Side-chain swaps in a minibinder against an ESAT-6-like protein

The target was an ESAT-6-like protein from Bacillota: MAEVVGMSLDEVLNAAKRLRANAASLDDLNVSLNNLRGPLEEAWQAEAGDAASARVDRLALKLKQMSENLISIAEWAEKTEAAFEDYNNRAASVFNGN

The starting binder had this sequence: MKEKKERREEKREKREEKREEAEEEIKKLDAEASKLLKEVKDNVVKLYKLLGKLYPKNGFPSPGDIEKKTDFLFEAFEEMREESKELLK

Every structure and every change in binding described here was predicted by computation, and none was measured.

We begin with the binder swaps E25->K, Y55->I and L73->A, which left predicted affinity about the same. Position 25 still lay against target L36. The smaller side chains at 55 and 73 only grazed target F84 and M66, and the contact with target K62 was gone, apparently at little net cost. The starting binder remained the working design.

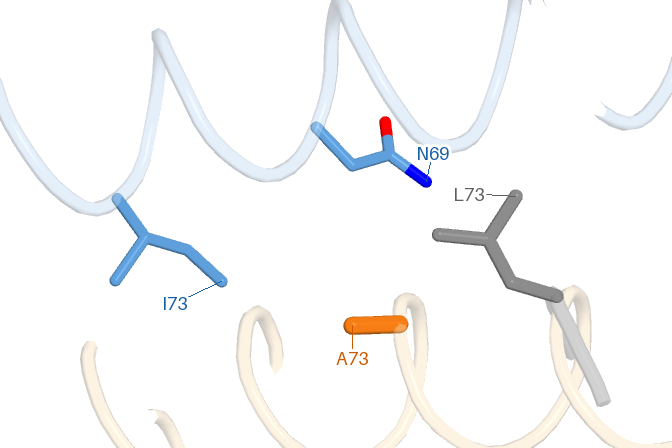
L73->A near target N69 and I73, with the old binder laid onto the new pose, the old side chain gray, the new one orange and target residues blue. Throughout, dashed lines are the polar contacts of just the one model drawn; a bond that most other predictions lack is treated as absent in the text.

A mutant with L36->K and E39->F was predicted to bind worse. The lysine kept leucine's contacts with target S25 and L26, reached target L29 and hydrogen-bonded to the serine, but a charge beside those leucines may have been costly. Position 39 only brushed target N22, before and after.

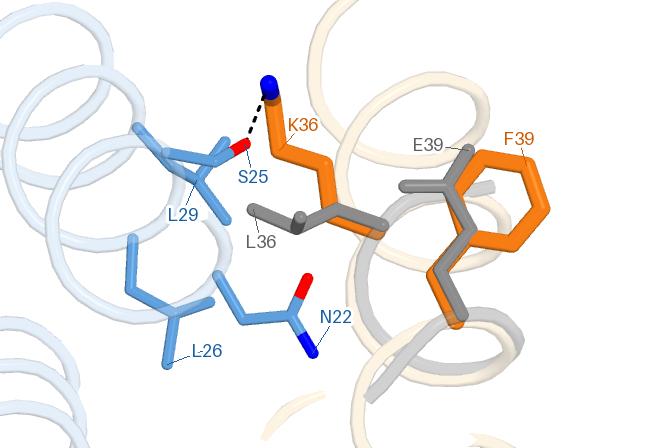
L36->K and E39->F with target N22, S25, L26 and L29.

R19->E with L87->Y ranked about level. Position 19 lost target W44 and its hydrogen bond to the backbone of target A43. The tyrosine traded target W44 and A48 for L40, A52, R55 and V56, so gains and losses may have cancelled.

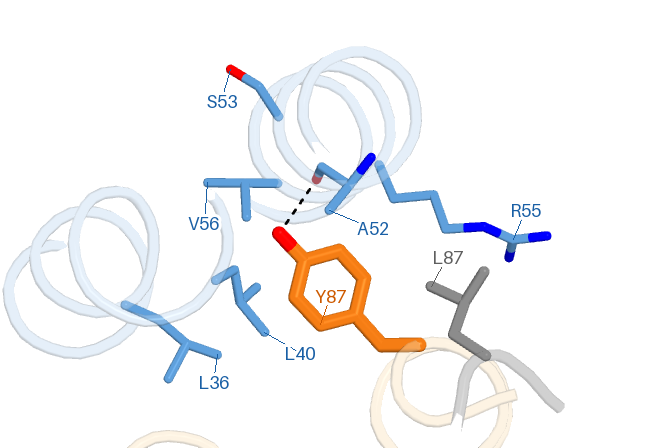
L87->Y, with the old binder laid onto the new pose, among target L36, L40, A52, S53, R55 and V56.

Combining L36->N, E79->L and E83->R brought a large predicted loss. Both glutamates had formed salt bridges with target R55, and neither replacement found a steady partner. The short, polar asparagine also left target S25 and L26 for L29. Either change could have hurt.

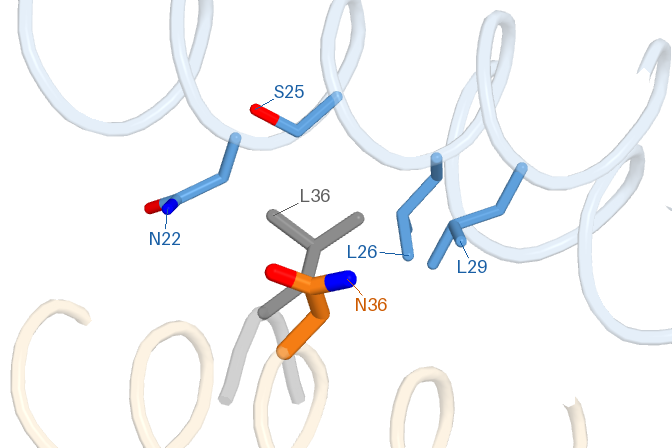
L36->N beside target N22, S25, L26 and L29.

L29->I and L50->V made little predicted difference. The isoleucine lost target L29 but kept S32, L33 and L36, while the valine kept target E11 and V12 and added S8. Both sites stayed hydrophobic, and the working design was unchanged.

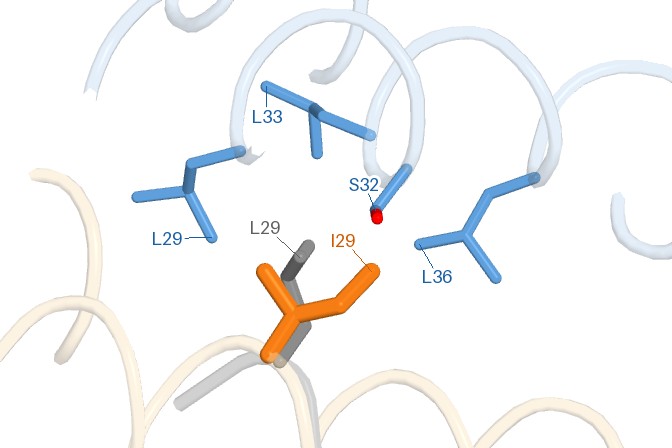
L29->I with target L29, S32, L33 and L36.

The mutant carrying L36->M, L50->I and Y55->F ranked lower. The methionine added target L29 and the phenylalanine added target T80, while the isoleucine lost target V12. Those contacts did not clearly explain the result.

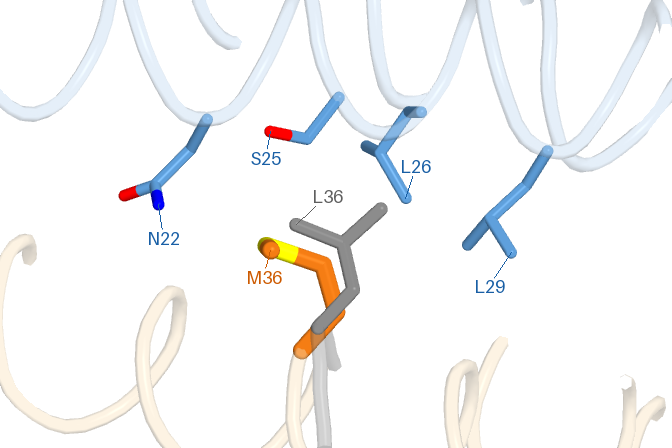
L36->M against target N22, S25, L26 and L29.

With R15->M and L54->V, expected affinity hardly moved. Position 15 only skimmed the target around A43 with either residue. The shorter valine kept target S8 and lost F84, which suggested some tolerance at this edge of the interface.

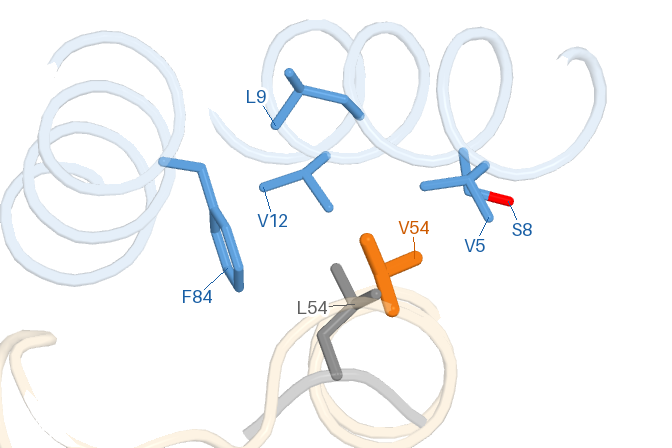
L54->V near target V5, S8, L9, V12 and F84.

Next came I26->F, L29->Y and A76->L, together predicted to bind better. Where isoleucine had made only glancing contact, phenylalanine settled against target L36 and L40. The tyrosine kept target L29 and L33 and reached L63. Leucine at 76 met target K62 and M66, whereas alanine had scarcely reached the target. Larger side chains probably covered more hydrophobic surface, outweighing binder R19's lost hydrogen bond. This became the working design.

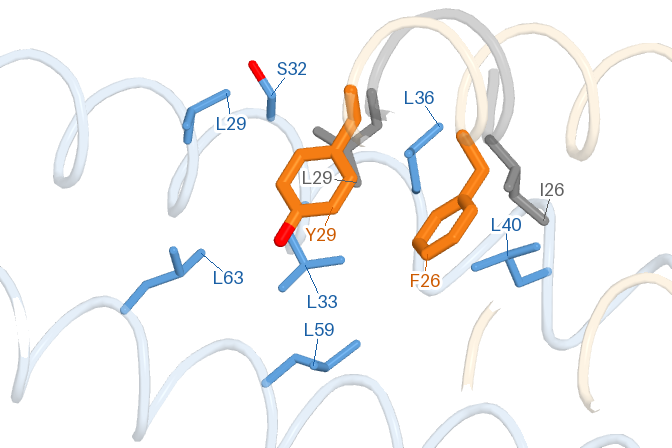
L29->Y and I26->F among target L29, S32, L33, L36, L40, L59 and L63.

V44->E with L76->F was expected to reduce affinity. The glutamate put a charge against hydrophobic target L70, and the phenylalanine kept target K62 but lost M66. Binder F26 and Y29 also lost target L36 and L63, respectively, so the ring may have disturbed the fit.

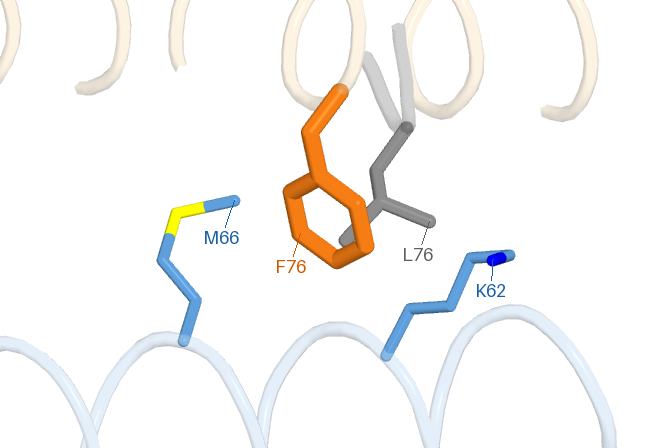
L76->F beside target K62 and M66.

For L47->Q, L50->K and L73->Q, the prediction was weaker binding, and the pose shifted. Glutamine at 47 lost target A77, and the lysine left target E11 and V12 for M7, close to the like charge of target R18. Glutamine at 73 still met target M66. Polar groups probably suited this largely hydrophobic surface poorly.

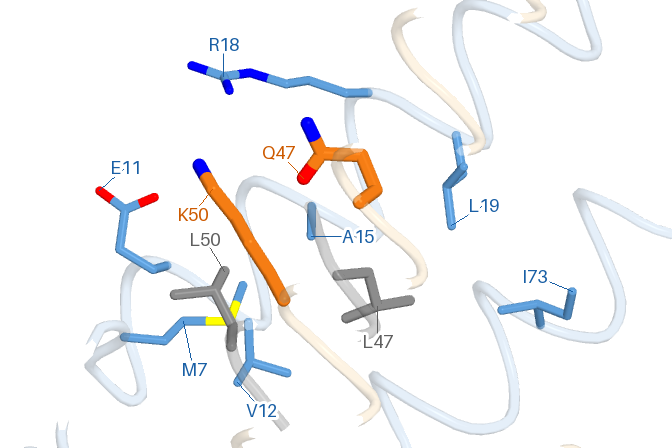
L47->Q and L50->K with target M7, E11, V12, A15, R18, L19 and I73.

A22->L paired with L36->M also ranked lower. The new leucine added target L36 and L40 to its contact with P39, and the methionine touched the same residues as before. Elsewhere, binder Y29 lost target L63 and binder F77 lost target M66. Added bulk in one place may have loosened the packing in another.

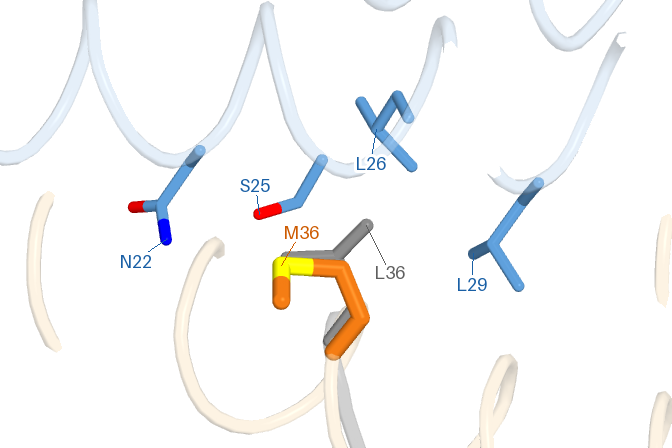
L36->M with target N22, S25, L26 and L29.

Y29->L, L73->F and E79->Y gave a predicted loss. Position 29 exchanged target L29, L33 and L63 for S32 and L36, and the phenylalanine added target L70. Tyrosine at 79 hydrogen-bonded to target R58 but gave up the glutamate's salt bridge with target K62, a plausible cost.

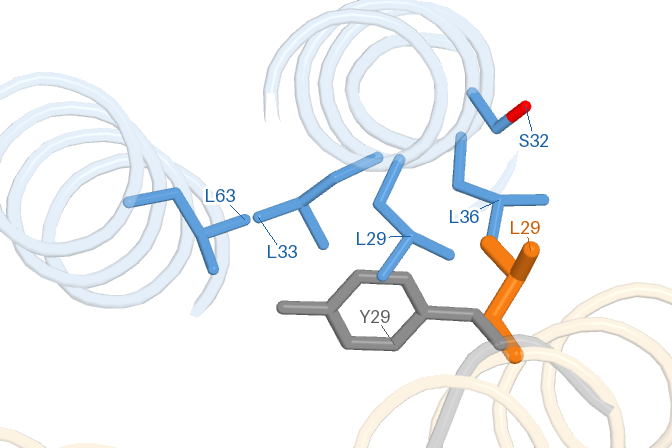
Y29->L near target L29, S32, L33, L36 and L63.

The combination R19->K, P63->S and I66->L was expected to enhance affinity. The lysine kept target A43 and lost W44, position 63 had no steady contact either way, and position 66 stayed against target W76. Binder M80 gained target M66, but other contacts vanished, leaving no clear explanation. All three swaps entered the working design.

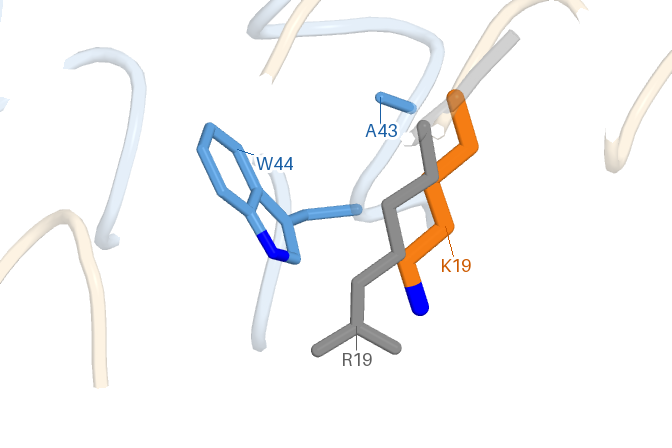
R19->K beside target A43 and W44.

Y29->I with F77->I ranked about the same and was not kept. Isoleucine at 29 moved from target L29, L33 and L63 to S32 and L36, just as leucine had, while position 77 stayed on target M66. The tyrosine's longer reach therefore seemed dispensable here.

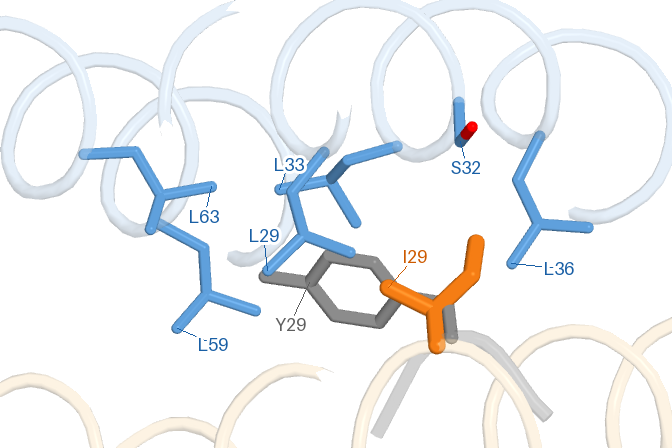
Y29->I among target L29, S32, L33, L36, L59 and L63.

Predicted binding held steady with E25->N and A33->E, so the working design stood. The asparagine touched target L36, as glutamate and lysine had. The new glutamate reached target L29 while binder L36 lost it, perhaps an even exchange.

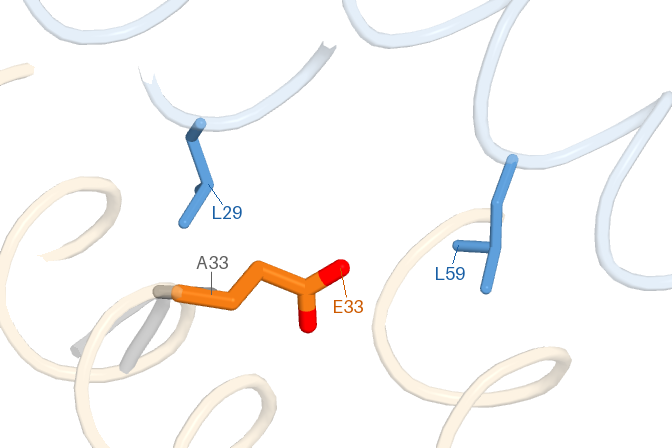
A33->E with target L29 and L59.

V40->I with F77->I ranked higher and became the working design. Isoleucine at 40, one carbon larger than valine, kept target N22 and L70 and added L26. Position 77 now only grazed target M66, and binder E23 gained a hydrogen bond to target W44. Since F77->I had also appeared in a neutral mutant, better filling at 40 seemed the likelier cause, though that swap was never tried alone.

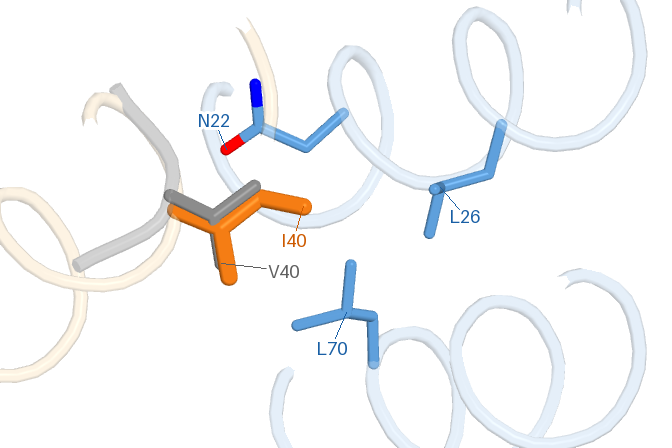
V40->I between target N22, L26 and L70.

E32->I, L47->M and L73->K were predicted to bind worse. The isoleucine reached target L29, and the methionine fitted against target A15, A16, L19 and A77, more closely than leucine had. However, the lysine lost target M66 and L70, and binder Y55 and F60 came away from target F84 and W76. Those losses may have outweighed the new packing.

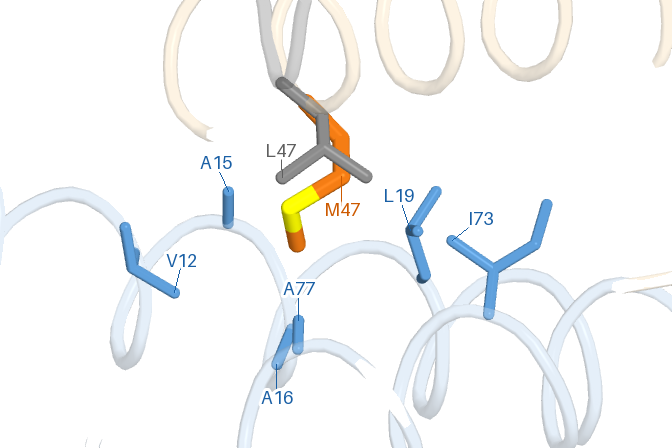
L47->M among target V12, A15, A16, L19, I73 and A77.

The best design overall carried R19->K, I26->F, L29->Y, V40->I, P63->S, I66->L, A76->L and F77->I. It ranked far higher than the start, with a confidently predicted interface.

Its sequence was: MKEKKERREEKREKREEKKEEAEEEFKKYDAEASKLLKEIKDNVVKLYKLLGKLYPKNGFPSSGDLEKKTDFLFELIEEMREESKELLK

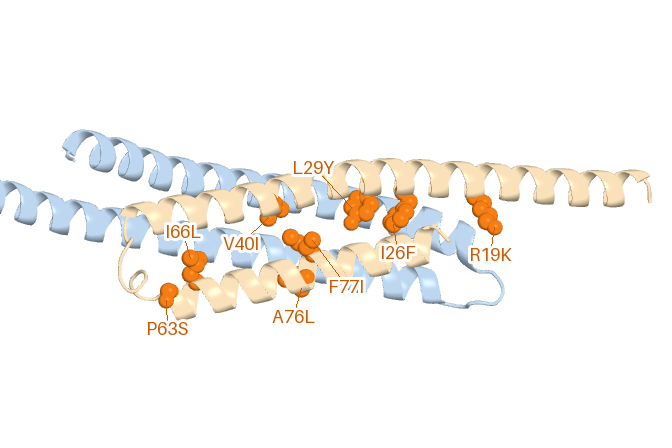
The whole final complex, with the target pale blue, the binder pale orange and side chains that differ from the start as orange spheres.

What the predictions favored was a well-fitted hydrophobic face along the target's helices. On the binder's first helix, that meant aromatic F26 and Y29 against target L29, L33, L36, L40, L59 and L63, although isoleucine was tolerated at 29. It also meant leucine at 36 and isoleucine at 40 around target L26. On the second helix, leucines at 73 and 76 covered target M66, while binder F60 and L66 met target W76. Acidic residues at 79 and 83 suited the target's basic patch of R55, R58 and K62.

The predictions argued against removing those acids, placing charged or polar groups at 44, 47 and 50, or replacing L36, where every mutant ranked lower, even with methionine. Positions 15, 25 and 54 appeared more forgiving. Because swaps always came in groups, these preferences remained inferences, and extra bulk seemed to help only where the surrounding packing could accommodate it.